Designing a minibinder against a DUF4258 domain-containing protein

The target is a bacterial DUF4258 domain-containing protein.

Target sequence: MNFIFRSHAIKRMFERSVGPEDMRHVPTTGKTIREYPDDTSYPSRLILGWVADKPLHVVVAVDAGTEASIIITVYEPDPTIWEADFKRKEP

Starting binder: SEEATKQAVEFFNFMLENVKKTVAEVKKNIKDFPKNSGLRDILEDMEDTFELVKELKKKFKKNKELQEILDKIDELVKKLIKKLIKAIKKMQ

All structures and binding outcomes here are predictions, with no measured affinities behind them.

The first mutant changes glutamate 10 to alanine and phenylalanine 14 to leucine, and is flagged for a predicted loss of affinity. Ala10 still meets the target's Pro20. The binder's Phe14 ring lies among the target's Phe5, Ile10, Met13, Pro20 and Arg24, whereas leucine reaches only Phe5 and Pro20, probably underfilling this largely hydrophobic patch. The starting binder remains the working design.

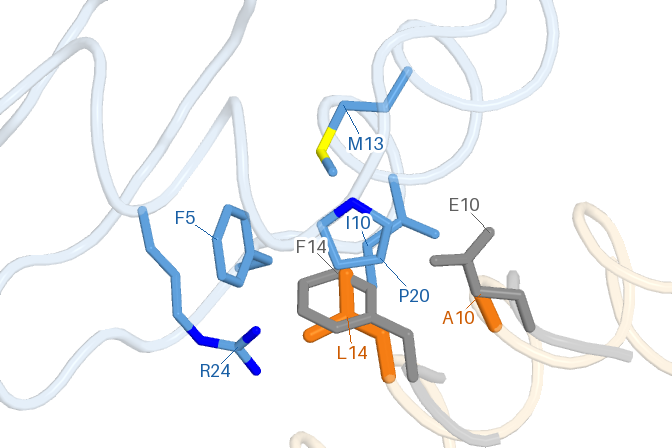
Phenylalanine 14 to leucine and glutamate 10 to alanine near target Phe5, Ile10 and Pro20, with old side chains gray, new ones orange and target residues blue. Each close-up shows one of several predicted models, with close polar atoms joined by dashes; the text counts only contacts that most of the models share.

If you change glutamate 3 to phenylalanine and glycine 38 to isoleucine, predicted binding goes up. Neither residue at position 3 holds a steady contact in this comparison. Ile38, however, rests against the target's Tyr42, which glycine did not engage, and the binder's Asp41 joins it there. Covering that ring is a plausible source of the gain, though the mutations are not tested separately. Both enter the working design.

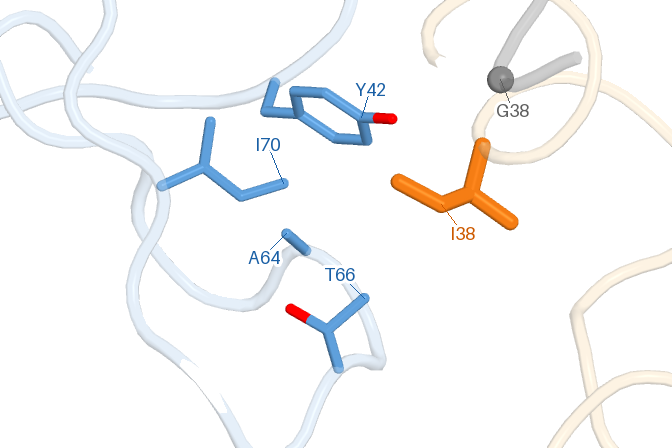
Glycine 38 to isoleucine, with target Tyr42, Thr66 and Ile70.

The bottom line on glutamate 2 to asparagine with leucine 56 to tyrosine is that predicted binding is essentially unaffected. Position 2 stays clear of the target, and Tyr56 only grazes the target's Lys11, so the larger ring seems to bury little. Neither is kept.

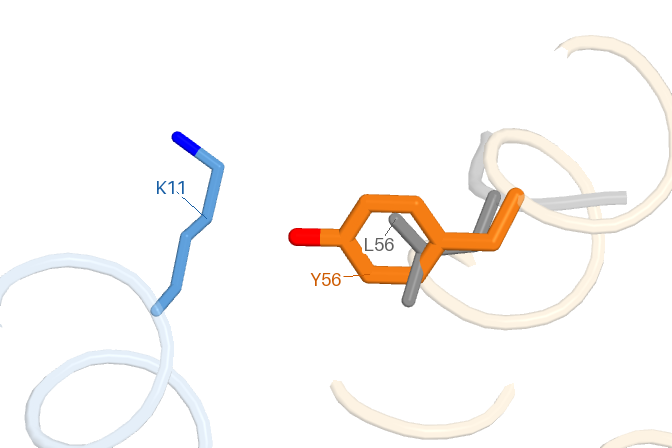
Leucine 56 to tyrosine, with target Lys11.

As for glutamate 25 to asparagine and phenylalanine 33 to glutamine, the binder is expected to bind about as well as before. Position 25 trades a hydrogen bond to the target's Glu67 backbone for one to Thr66, while position 33 gives up only faint contacts. It looks like an even exchange, and the working design stands.

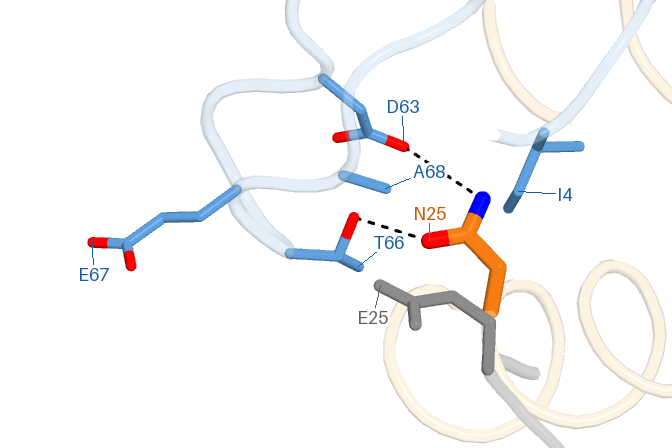
Glutamate 25 to asparagine, with target Ile4, Thr66 and Glu67.

Glutamine 7 to arginine with leucine 52 to tyrosine is flagged as probably neutral for predicted affinity. Arg7 only skims the target, while Tyr52 leans more firmly on its Lys11 than leucine does. The binder's Asp45 gains a salt bridge to the target's Arg6 but loses a hydrogen bond to Ser7, so the changes may cancel. Neither mutation is adopted.

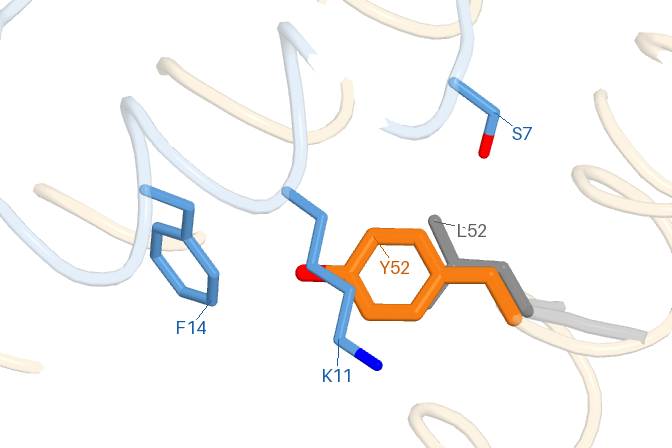
Leucine 52 to tyrosine, with target Ser7, Lys11 and Phe14.

Change glutamate 10 to glutamine and phenylalanine 33 to isoleucine, and predicted binding stays put. Gln10 meets the target's Pro20 as glutamate does, suggesting that the charge matters little. Ile33 drops the light touch on the target's Gly65 and Thr66, again at no evident cost. The working design is unchanged.

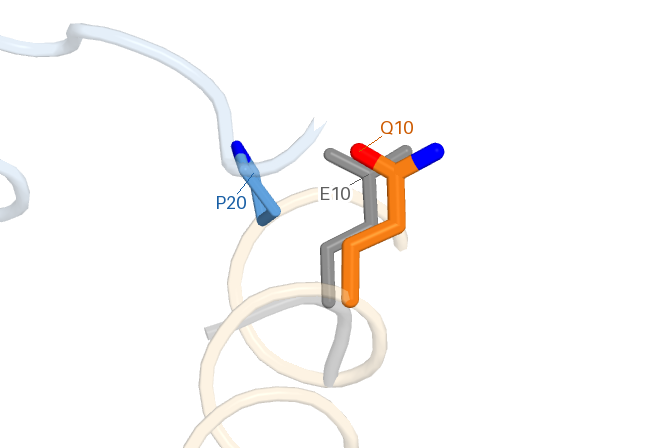
Glutamate 10 to glutamine, with target Pro20.

For lysine 21 to glutamate with glutamate 25 to aspartate, the verdict is much poorer predicted binding. The binder's Lys21 hydrogen-bonds to the target's Asn2 and to the backbone of Phe3, in a strand. Glutamate cannot donate such bonds and keeps only the contact with Ile4. The shorter Asp25 also loses the bond to the target's Glu67 backbone. Both are discarded.

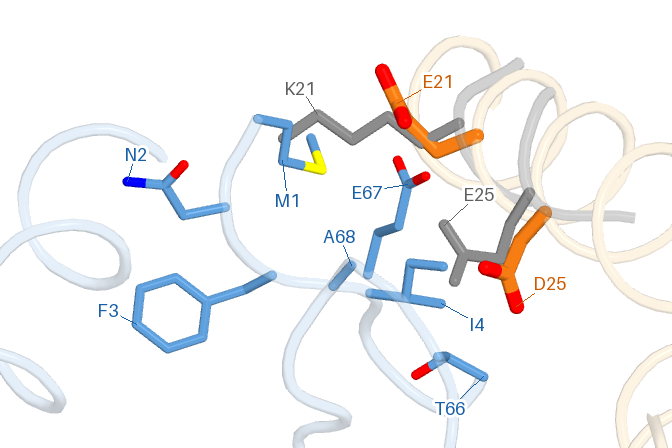
Lysine 21 to glutamate and glutamate 25 to aspartate, with target Asn2, Phe3, Ile4 and Glu67.

With glutamate 10 to valine, lysine 21 to tryptophan and glutamate 25 to serine, the binder ends up binding far worse in the prediction. Val10 preserves the contact with the target's Pro20, but Trp21 lies against its Asn2 without either of lysine's hydrogen bonds, and Ser25 scarcely reaches Ile4. Bulk appears to be no substitute for a long, flexible donor at 21. None is kept.

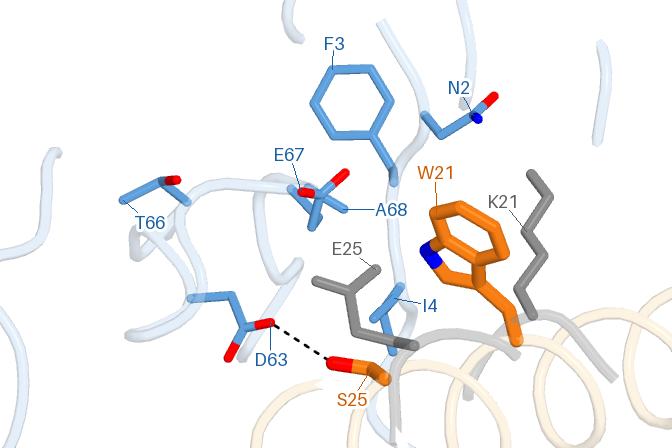
Lysine 21 to tryptophan and glutamate 25 to serine, with target Asn2, Phe3 and Ile4.

Phenylalanine 14 to tyrosine with aspartate 45 to glutamate is flagged for a large predicted loss of affinity. Tyr14 keeps most of the ring's contacts but brings a hydroxyl into greasy surroundings. Glu45 holds the backbone of the target's Ser7 but loses the bond to its side chain, and the binder's Lys21 lets go of the strand. Either mutation could be responsible, and both are dropped.

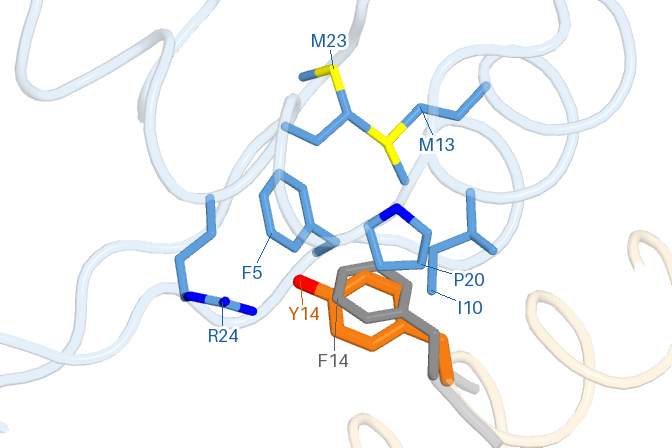
Phenylalanine 14 to tyrosine, with target Phe5, Ile10, Pro20 and Arg24.

If you mutate alanine 8 to threonine, methionine 15 to tyrosine and threonine 49 to histidine, predicted binding rises. Thr8 brushes the target's Phe14 as alanine does, Tyr15 takes over methionine's contact with Ile10, and His49 sits more closely against Ser7. The binder's Asp41 and Asp45 also gain salt bridges to the target's Arg6. A snugger fit along this target helix may explain the gain, though no single mutation can be credited. All three join the working design.

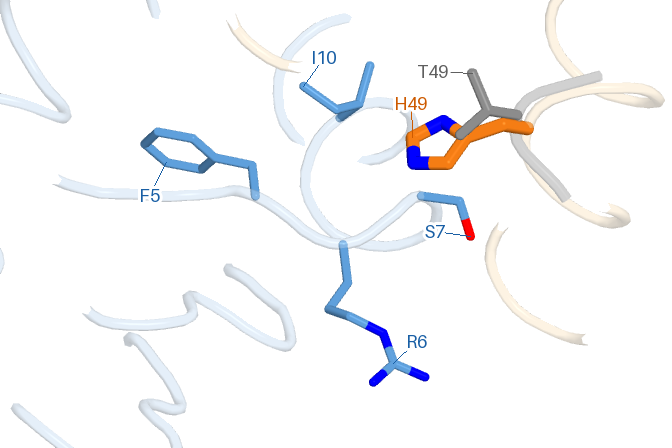
Threonine 49 to histidine, with target Arg6, Ser7 and Ile10.

The bottom line on phenylalanine 14 to leucine, glutamate 25 to alanine and aspartate 41 to tyrosine is much weaker predicted binding. Leu14 retains only the target's Pro20, and Ala25 loses the bond to its Glu67 backbone. Tyr41 contacts the target's Arg6 and Tyr42 but gives up aspartate's salt bridge. Leucine again seems too small for the hydrophobic patch, although the polar losses may contribute. The mutant is set aside.

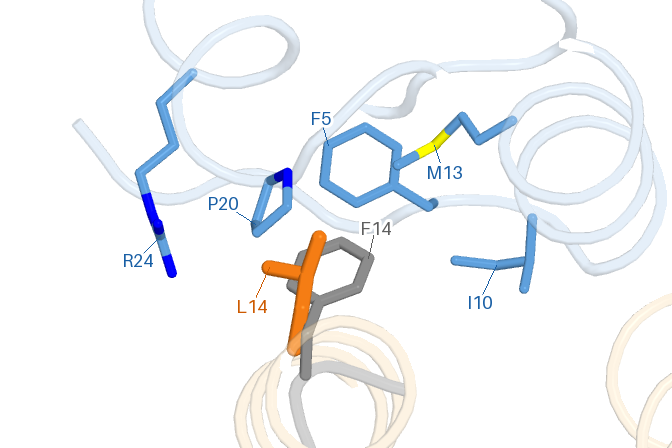
Phenylalanine 14 to leucine, with target Phe5, Ile10, Met13 and Pro20.

As for glutamate 2 to arginine, tyrosine 15 to serine and phenylalanine 60 to tryptophan, the binder is predicted to bind worse. Arg2 finds no partner, Ser15 hardly reaches the target's Ile10, and Trp60 loses the contact with the target's Phe14. The binder's Phe11, Phe12 and Leu52 also shed contacts with these residues, so thinner hydrophobic cover is the likely cost. None is carried forward.

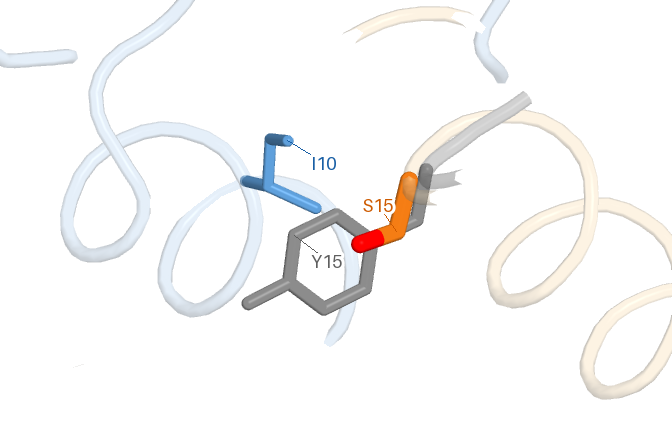
Tyrosine 15 to serine, with target Ile10.

Asparagine 18 to arginine, glutamate 25 to alanine and aspartate 45 to serine together draw a flag for a steep fall in predicted affinity. Arg18 bonds to the target's Phe3 backbone, where asparagine bonds to that of Phe5. Ser45 loses aspartate's hold on the target's Arg6 and Ser7, and Ala25 its bond to Glu67. The binder settles in a different position, plausibly because several polar anchors go at once. The working design stays.

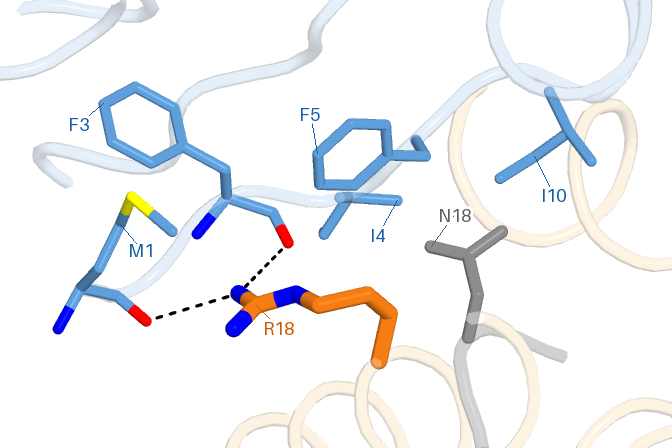
Asparagine 18 to arginine, with target Phe3, Ile4 and Phe5.

Make aspartate 48 to asparagine and leucine 56 to valine, and expected binding goes up. Asn48 nestles against the target's Ser7 and His8, which aspartate only grazes, while Val56 keeps the contact with the target's Phe14. The binder's Tyr15 gains a hydrogen bond to Ser7, and Lys21 bonds to the Phe3 backbone. A neutral amide may sit more easily than another carboxylate near the binder's Asp45, but the pair is not separated. Both pass into the working design.

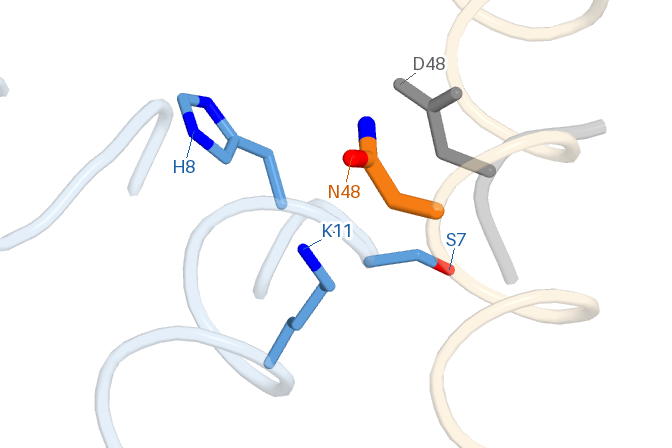
Aspartate 48 to asparagine, with target Ser7, His8 and Lys11 and the old binder overlaid on the new pose.

For glutamate 2 to glycine with isoleucine 42 to tyrosine, the upshot is essentially unchanged predicted binding. The Gly2 backbone hydrogen-bonds to the target's Ser17, and Tyr42 lies against the target's Arg6 as isoleucine does. The binder's Lys21 loses its strand bonds without a net penalty, so those bonds cannot be the whole story at 21. Neither mutation is retained.

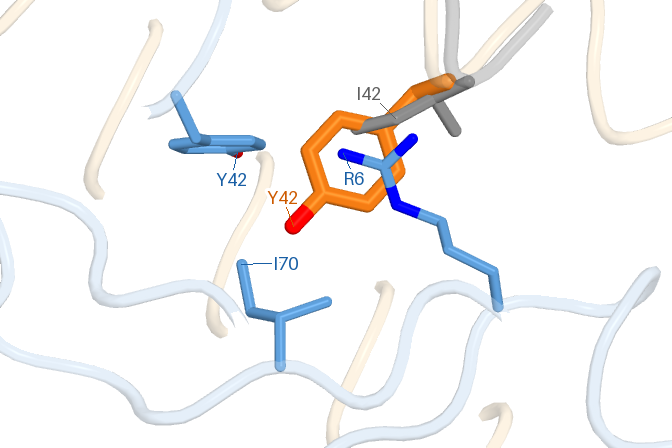
Isoleucine 42 to tyrosine, with target Arg6, Tyr42 and Ile70.

With glutamate 2 to leucine and asparagine 18 to leucine, the binder ends up far weaker in the prediction. Leu2 reaches the target's Phe14, but Leu18, though close to asparagine in size, cannot hydrogen-bond to the Phe5 backbone. The binder moves, and its own Phe14 leaves the target's Phe5 and Ile10. I suspect Asn18 helps set the register of the first helix. Both are rejected.

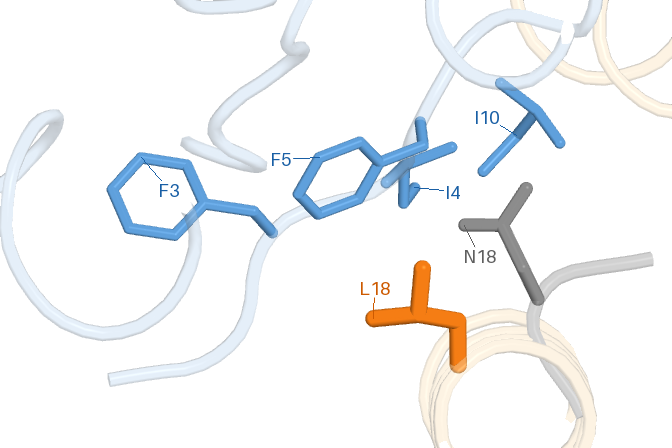
Asparagine 18 to leucine, with target Ile4, Phe5 and Ile10.

The flag on phenylalanine 14 to tryptophan, tyrosine 15 to phenylalanine and histidine 49 to phenylalanine is a large predicted drop in affinity. Trp14 adds a contact with the target's Met13 and Phe49 one with Ile10, while Phe15 lacks the hydroxyl that bonds to Ser7. Crowding or that lost bond could be to blame, but the contacts do not explain so large a fall. None is adopted.

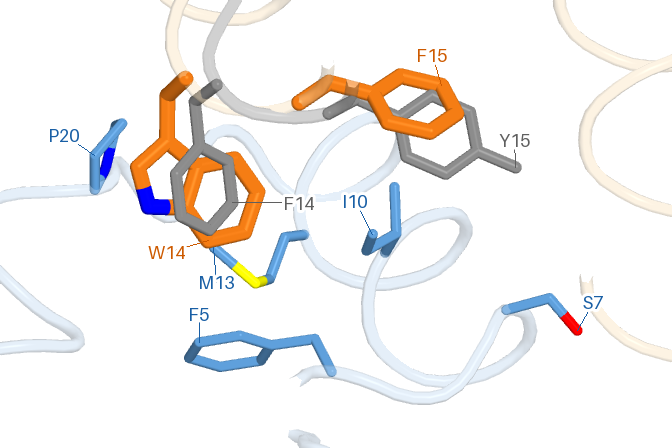
Phenylalanine 14 to tryptophan and tyrosine 15 to phenylalanine, with target Ser7, Ile10 and Met13.

If you change glutamate 2 to aspartate and aspartate 45 to glutamate, predicted binding falls sharply. Asp2 loses only a faint contact with the target's Ser17. Glu45 bonds to the target's Arg6 and Ser7 but releases the His8 backbone, and the binder is displaced, its Phe14 parting from the target's Ile10. The longer side chain may set the wrong spacing, which would fit the earlier Glu45 mutant too. Neither is kept.

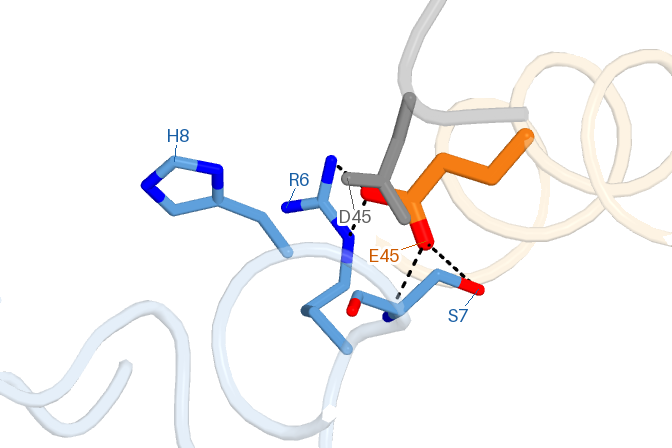
Aspartate 45 to glutamate, with target Arg6, Ser7 and His8.

The best design overall carries Phe3, Thr8, Tyr15, Ile38, Asn48, His49 and Val56. It is predicted to bind far better than the starting binder, with a confidently modelled interface in which its Phe3 now lies against the target's Phe14, Ser17, Val18 and Gly19.

Final binder: SEFATKQTVEFFNFYLENVKKTVAEVKKNIKDFPKNSILRDILEDMENHFELVKEVKKKFKKNKELQEILDKIDELVKKLIKKLIKAIKKMQ

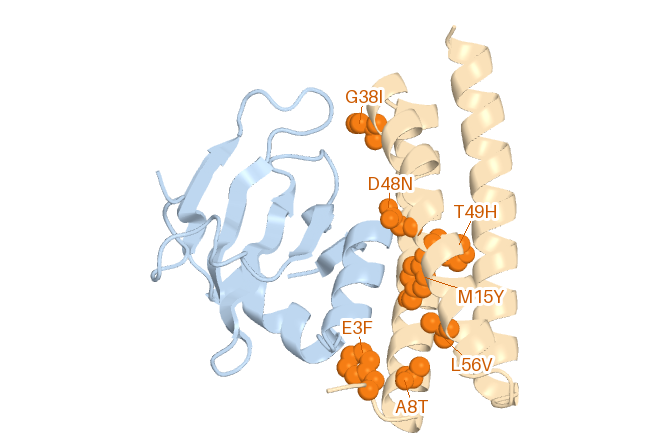
The final complex, with the target pale blue, the binder pale orange and side chains that differ from the start as orange spheres.

The predictions favor a binder that covers the target's Phe5, Ile10, Met13, Phe14 and Pro20 with hydrophobic side chains. On the binder, that means phenylalanine at 11, 12 and 14, supported by Leu52 and Val56, and a large residue at 15, where tyrosine can also bond to the target's Ser7. Position 14 looks particularly demanding, since every mutant with leucine, tyrosine or tryptophan there fares worse.

Around that patch they favor polar groups of the right reach: binder Asn18 and Lys21 for the backbone of the target's first strand, and Asp45 for the backbone of Ser7 and His8, with neutral Asn48 alongside. A hydrophobic residue at 38 appears useful against the target's Tyr42. Binder positions 10, 33 and 42 look more forgiving, and 25 accepts asparagine. Because the mutations come in groups, these assignments remain inferences, but the predictions argue against resizing Phe14, lengthening or trimming Asp45, and replacing Asn18 or Lys21 in pursuit of more bulk or a different charge.